# Mutating an antibody Fv against rhamnose mutarotase

Target, a eukaryotic rhamnose mutarotase: MAPKRVCQIIRIKPDRLDEYVHLHANAWPGVLETLEQAHFKNYTIHHYAENNLLIAHFTYVGDDWEGDCQKIAENEETRRWWALTDGMQESLVEGATGSGGEKGWWVDLPEVFHFEGSR

Starting antibody Fv: VH: EVQLVESGGGLVQPGGSLRLSCAASGFTFSVSYIHWVRQAPGKGLEWVASIFPSLELISYADSVKGRFTISADTSKNTAYLQMNSLRAEDTAVYYCARQLEYDRDHPPFGALGYWGQGTLVTVSS VL: DIQMTQSPSSLSASVGDRVTITCRASQSIRNALAWYQQKPGSAPSLLIYSASRLQSGVPSRFSGSRSGTDFTLTISSLQPEDFATYYCQQGYSGPELTFGQGTKVEIK

This is the structural model for those sequences.
């Protein structure tokens, strides 16, 4: 299966940015393991200060996207992590209630260009 | 320059109490994991407790749960370890330490990059 | 609970020797292992984190490796300042940490 490239955005509350950055600099091993077991590769989060945006990007190399996302959502350490990070963020999704909610939390962006490059 | 300075150690009787302090400088204290690690005379290292001050994320070793309380005062950049119901086996040098942060390629996974010089607690009749 | 078993408990070596210390975890801890050096009367100092990453300022004669749940600290050519006690430490359990029992490296 071809890898799935994912790009997502959400707003950060600007007065919570420093906490957010340092919390991720001390990311919990169980959260990182959960992402790895879900076949997420090269997970990055960028910050665009002028619009208070966080931009997440990663490559999914699994074969069951929905099942792997469900496994992430069911992980207890991940749910405790989300309870902290959700409070630092503002969703761009109308009616969203949190990372574990039915409506989602981050907005998925369509890919408009990709160049693999050669070695 | 990262600095951690412990104080408050001393001689105390079994069943007594003592409060240790860890004065921190050179980093953003409120958003750093601070750990207490102890070492009994002639023995190895034992993790005791940790705190992430701004979020009050606290953990304890089983050997000290219910007897020790970790806290932080972000206005003073100081972590504390309140030790109650002290026992002879609590005799140790107590270090405070700051956890490394992720640098780009590999998470440090709780590695303790910066240590104070320790403060001695002796629990003796 | 994750147990960390270090071996040997002590060893004697000469300056210039290659020294190997091992640490075994009781379950998978991925790369969540650090190595520390401690000299008498001093606090521990970090040598290696994430199993194989050298801390800034640590001489390149120190290295770490992982095979499954077995972790190795190697000193490629022992120097006089390397006579110390070495500890491994797992950080897989979130903020909860566990140290190995230590390995004392003595001059032969």

The site is a largely helical stretch of the target from E19 to E36, together with L84 and M88. Heavy-chain CDRs cover most of it, while the light chain meets E33 and E36. Antibody residues carry the prefix H: or L: and are numbered sequentially along each chain; unprefixed residues belong to the target.

Each mutant is made from, and compared with, the best design so far, called the parent. All structures and binding effects here come from computation rather than measurement.

## L:Y92F

Carrying L:Y92F, the antibody is predicted to bind far more weakly than the parent. L:Y92, in CDR-L3, rests against E33, and the mutation removes only its hydroxyl. The mutant has no reliably modelled pose, and the parent's contacts do not explain so large an effect.

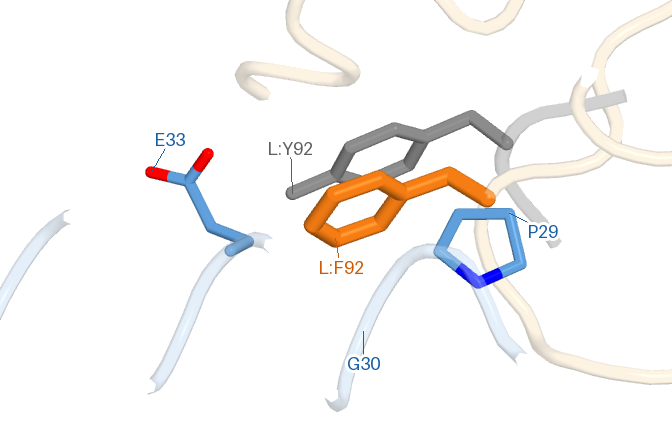
L:Y92F near P29, G30 and E33, with the old side chain gray, the new one orange and target residues blue. The close-ups each come from a single predicted structure, whose polar contacts are dashed; some don't hold up in repeat predictions, and the text doesn't count them.

## H:E101D

For H:E101D, the prediction is weaker binding. The CDR-H3 glutamate lies against A25, whereas aspartate, one methylene shorter, only grazes A25 and N26. The contacts of H:P107 with L32 and L:Y92 with E33 also disappear. Since the charge is unchanged, reach probably matters here.

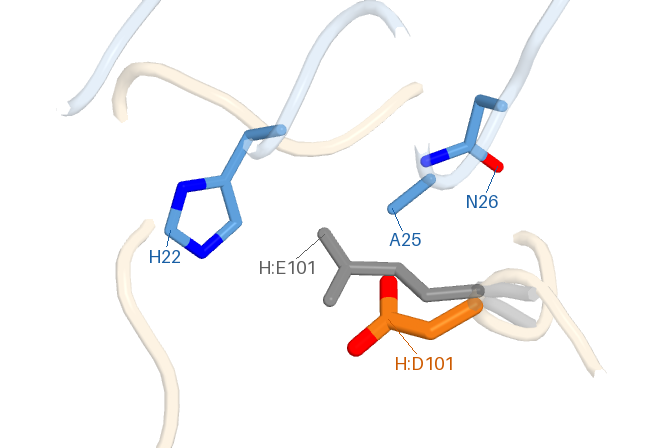
H:E101D beside H22, A25 and N26.

## H:F52L

Bearing H:F52L, the antibody is expected to bind much less strongly. In the parent, this CDR-H2 ring packs against H22 and L23; the mutant cannot be placed with confidence. Leucine is also hydrophobic, so the loss suggests a need for the broad, flat face of phenylalanine.

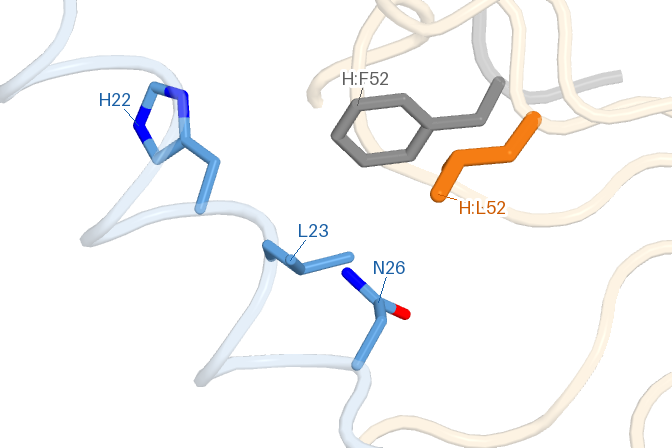
H:F52L with H22, L23 and N26.

## L:G94N

With L:G94N, predicted binding is about the same as the parent's. Asparagine gives CDR-L3 a side chain that packs on P29, which glycine scarcely reaches. However, L:R30 loses its packing on E36 and L:Y92 its packing on E33, so gain and loss may cancel. The parent is retained.

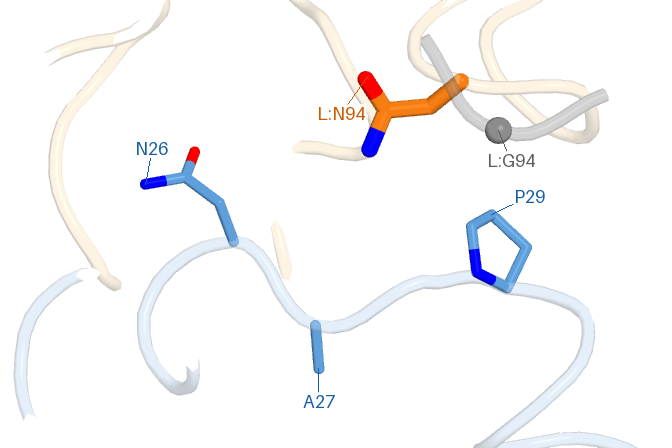
L:G94N near N26, A27 and P29.

## H:P108G

The prediction for H:P108G is improved binding, and this mutant becomes the parent. Neither residue at this CDR-H3 position makes lasting contact with the target. Elsewhere, L:Y92 gains packing on P29 and L:R30 loses packing on E36. Glycine frees a backbone that proline constrains, which may let the loop settle better, though the contacts do not establish this.

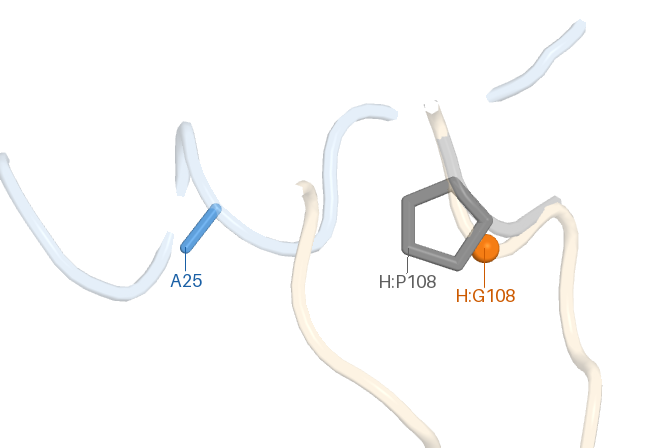
H:P108G and the target's A25.

## L:R53N and L:Y92F

Bearing L:R53N and L:Y92F, the antibody binds with essentially unchanged predicted strength, and neither mutation is kept. Position L:53, in CDR-L2, has no stable target contact either way. L:F92 lies on P29 just as the tyrosine does. The hydroxyl thus seems dispensable in this setting, although both the parent and the accompanying mutation differ from the earlier test.

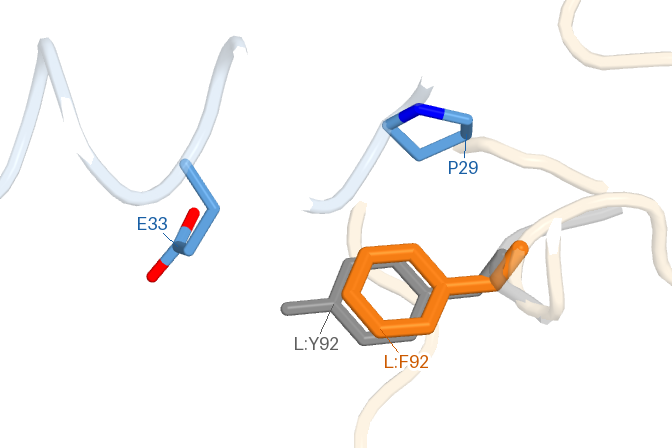
L:Y92F beside P29 and E33.

## H:E101N and H:Y102T

Carrying H:E101N and H:Y102T, the antibody is severely impaired in predicted binding. In the current parent, H:E101 hydrogen-bonds to H22, both residues pack on A25, and H:Y102 forms a backbone-to-backbone hydrogen bond with A25. No dependable pose emerges for the mutant. Asparagine shortens and neutralizes one side chain, while β-branched threonine could disturb the adjoining backbone; their effects cannot be separated.

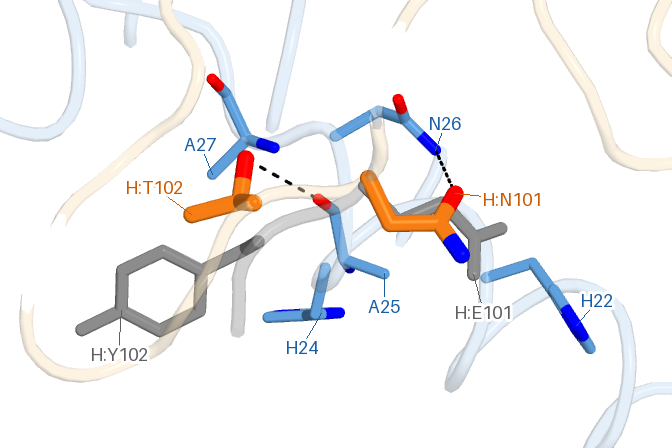
H:E101N and H:Y102T with H22, H24, A25, N26 and A27.

## H:E101G and L:Y92F

For H:E101G with L:Y92F, the computed result is much weaker binding. Glycine gives up the hydrogen bond to H22 and merely brushes A25 and N26. L:F92, meanwhile, keeps P29 and adds E33. The contacts point toward the missing glutamate, but this pair alone cannot prove it responsible.

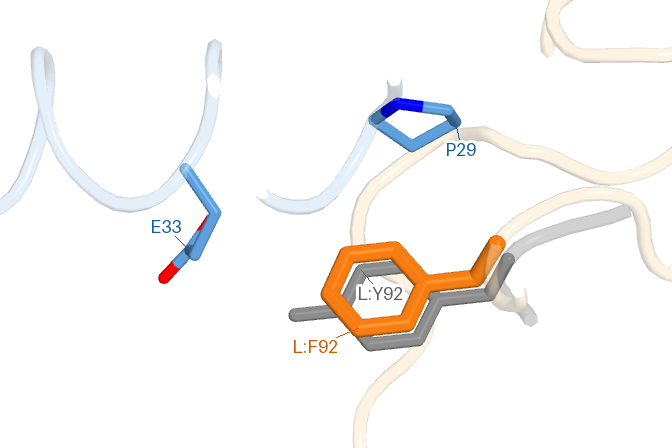
L:Y92F against P29 and E33.

## H:L55I and H:L57F

Bearing H:L55I and H:L57F, the antibody is predicted to bind far less strongly. These CDR-H2 leucines cover a mostly hydrophobic patch, H:L55 touching E19, L23 and M88, and H:L57 touching L84. The mutant's placement is uncertain. Both replacements remain nonpolar, so altered branching, added bulk or both may spoil a close fit.

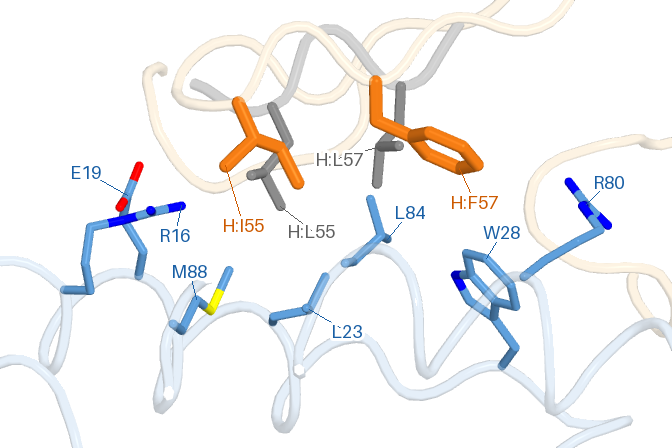
H:L55I and H:L57F among target residues including E19, L23, L84 and M88.

## H:D105G and L:Y92F

Carrying H:D105G and L:Y92F, the antibody improves in predicted binding, and both mutations pass into the new parent. Position H:105, in CDR-H3, makes no persistent target contact before or after. L:F92 packs on E33 as well as P29, while L:R30 loses its salt bridge to E36. Greater loop freedom, one fewer negative charge near an acidic site, or the ring's packing could each contribute.

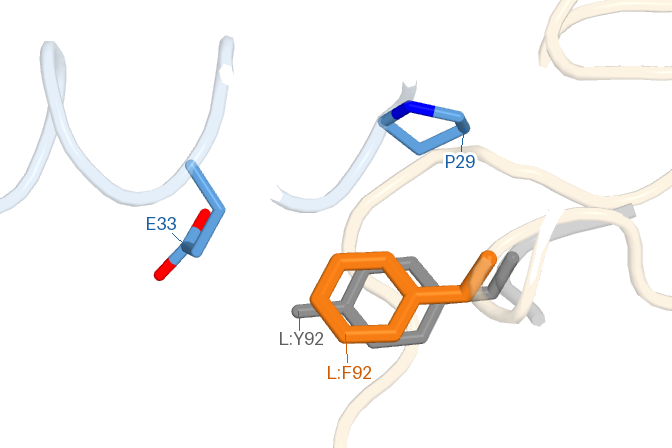
L:Y92F with the target's P29 and E33.

## L:R30K

The prediction for L:R30K is little change, so arginine stays. In this parent, the CDR-L1 arginine packs against E33 and forms a salt bridge with it, and lysine does both as well. Either long, positively charged side chain appears to suit this acidic edge.

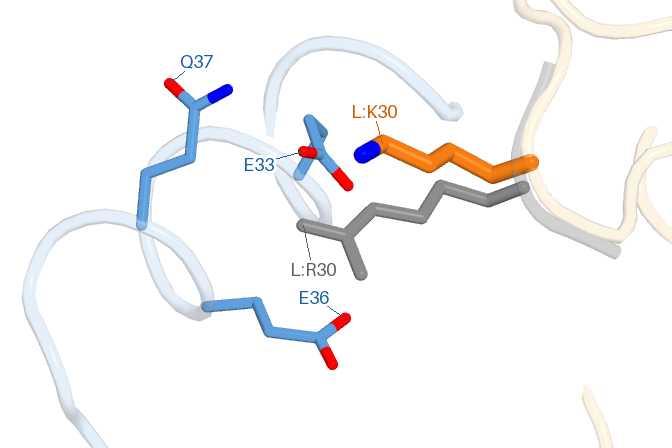
L:R30K near E33, E36 and Q37.

## H:Y33W

Bearing H:Y33W, the antibody is expected to bind much more weakly. The CDR-H1 tyrosine packs on N26 and hydrogen-bonds to W28, whereas the mutant yields no trustworthy pose. Tryptophan is larger and lacks the hydroxyl, so it plausibly neither fits the space nor reproduces the bond.

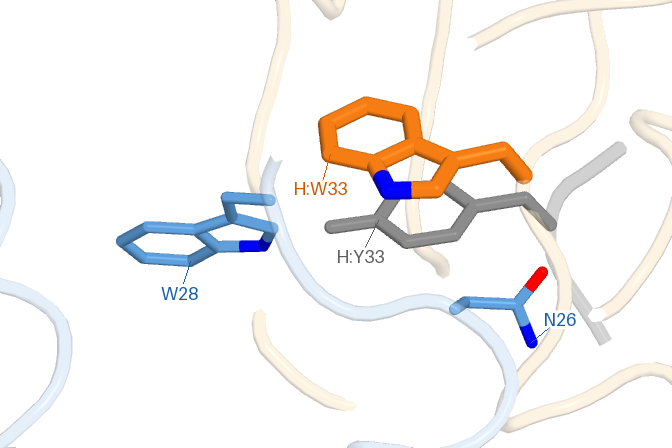
H:Y33W beside N26 and W28.

## H:F109D and L:R30H

With H:F109D and L:R30H, predicted binding falls below the parent's. The CDR-H3 phenylalanine covers P29, which the small, charged aspartate hardly touches. Histidine, usually neutral, still lies against E33 but forms no salt bridge. L:F92 picks up contact with G30, apparently too little to compensate. Either mutation could account for the decline.

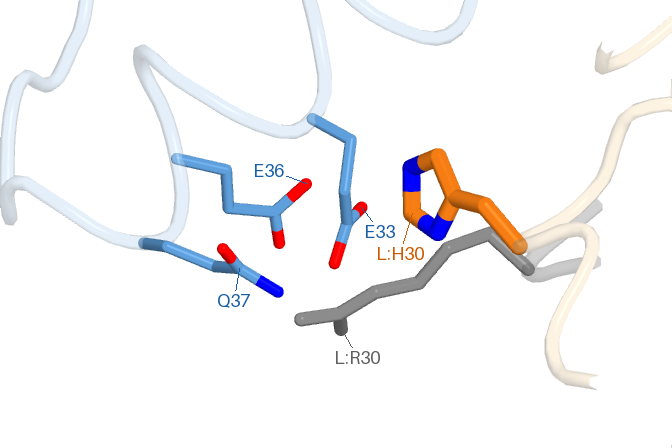
L:R30H with E33, E36 and Q37.

## H:E101G

For H:E101G alone, the prediction is a large loss of binding. The parent's glutamate now hydrogen-bonds to both H22 and N26 and packs on A25. Glycine leaves only glancing contact with A25 and N26, although L:R30 regains its salt bridge to E36. This isolates the position and, with the aspartate result, suggests a need for a long, hydrogen-bonding side chain.

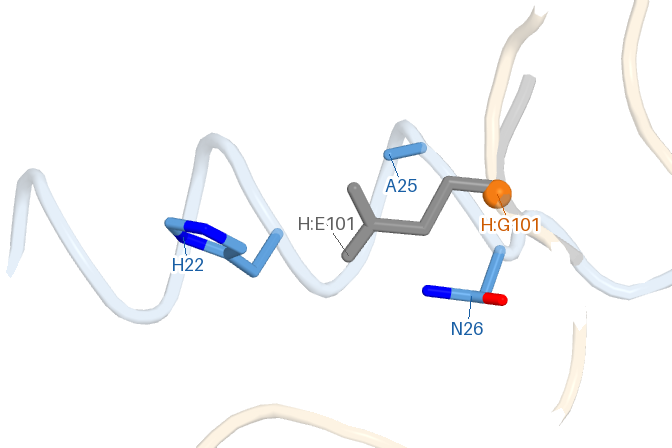
H:E101G near H22, A25 and N26.

## H:Y102E and H:P107M

Bearing H:Y102E and H:P107M, the antibody is predicted to bind more strongly, and it becomes the parent. H:E102 preserves the packing and backbone hydrogen bond with A25, so neither requires an aromatic ring. H:P107 has no steady contact in the outgoing parent, but the longer, flexible methionine reaches A27 and L32. L:R30 also adds a salt bridge to E36. The new nonpolar packing is a plausible source of the gain, though neither mutation is tested alone.

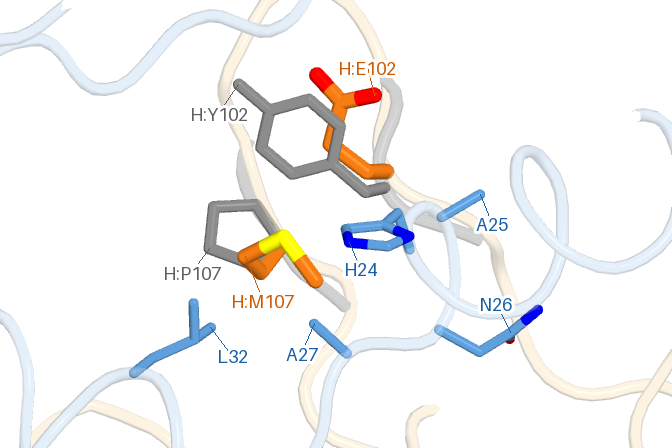
H:Y102E and H:P107M with H24, A25, N26, A27 and L32.

## H:F52M and H:L100D

Carrying H:F52M and H:L100D, the antibody is greatly impaired in predicted binding. Methionine fails to hold the ring's contacts with H22 and L23. In CDR-H3, H:L100 only skims A25 and N26, and aspartate skims just N26. The result agrees with H:F52L in suggesting that the ring matters, but the new charge may also do harm.

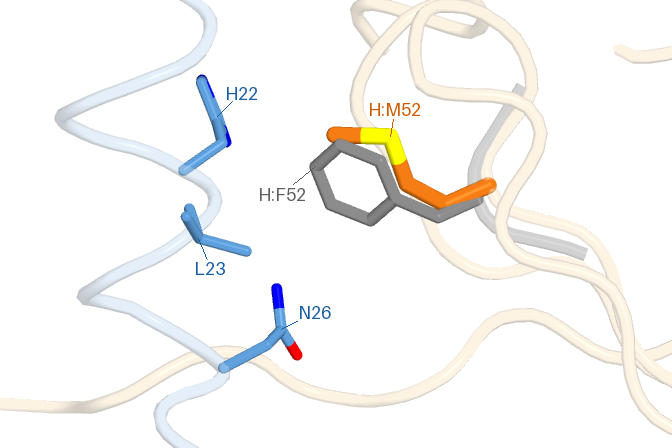
H:F52M beside H22, L23 and N26.

## The resulting Fv

The best design overall: VH: EVQLVESGGGLVQPGGSLRLSCAASGFTFSVSYIHWVRQAPGKGLEWVASIFPSLELISYADSVKGRFTISADTSKNTAYLQMNSLRAEDTAVYYCARQLEEDRGHMGFGALGYWGQGTLVTVSS VL: DIQMTQSPSSLSASVGDRVTITCRASQSIRNALAWYQQKPGSAPSLLIYSASRLQSGVPSRFSGSRSGTDFTLTISSLQPEDFATYYCQQGFSGPELTFGQGTKVEIK

It carries H:Y102E, H:D105G, H:P107M, H:P108G and L:Y92F. Its interface is modelled with confidence, and its predicted binding is far stronger than that of the starting Fv.

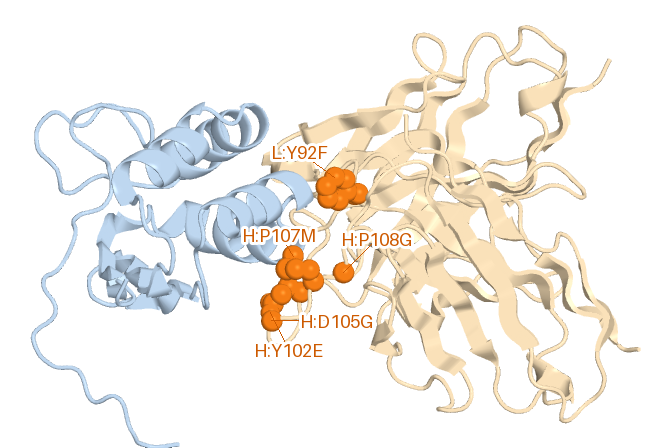
The final complex, with the target pale blue, the antibody pale orange and side chains that differ from the start as orange spheres.

## What the target asks of a binder

The predictions favor keeping the core around H22 to W28 intact: phenylalanine at H:52 against H22 and L23, tyrosine at H:33 to bond with W28, and glutamate at H:101 to reach H22 and N26. Each of these positions loses predicted binding when changed alone, even conservatively. The leucines at H:55 and H:57, tested only together, appear well matched to the L23, L84 and M88 patch.

Toward A27, P29 and L32, the favored design offers nonpolar side chains: H:M107, H:F109 and L:F92, the last helpful or at least tolerated only in some backgrounds. The acidic edge at E33 and E36 suits a positive charge at L:30, with arginine and lysine about equal. Position H:102 accepts tyrosine or glutamate with its backbone bond to A25 intact, and glycine appears at the noncontacting positions H:105 and H:108 in improved mutants.

The predictions argue against shortening H:E101, enlarging H:Y33, replacing the H:F52 ring with an aliphatic chain, or giving up the H:F109 ring and the L:30 charge together.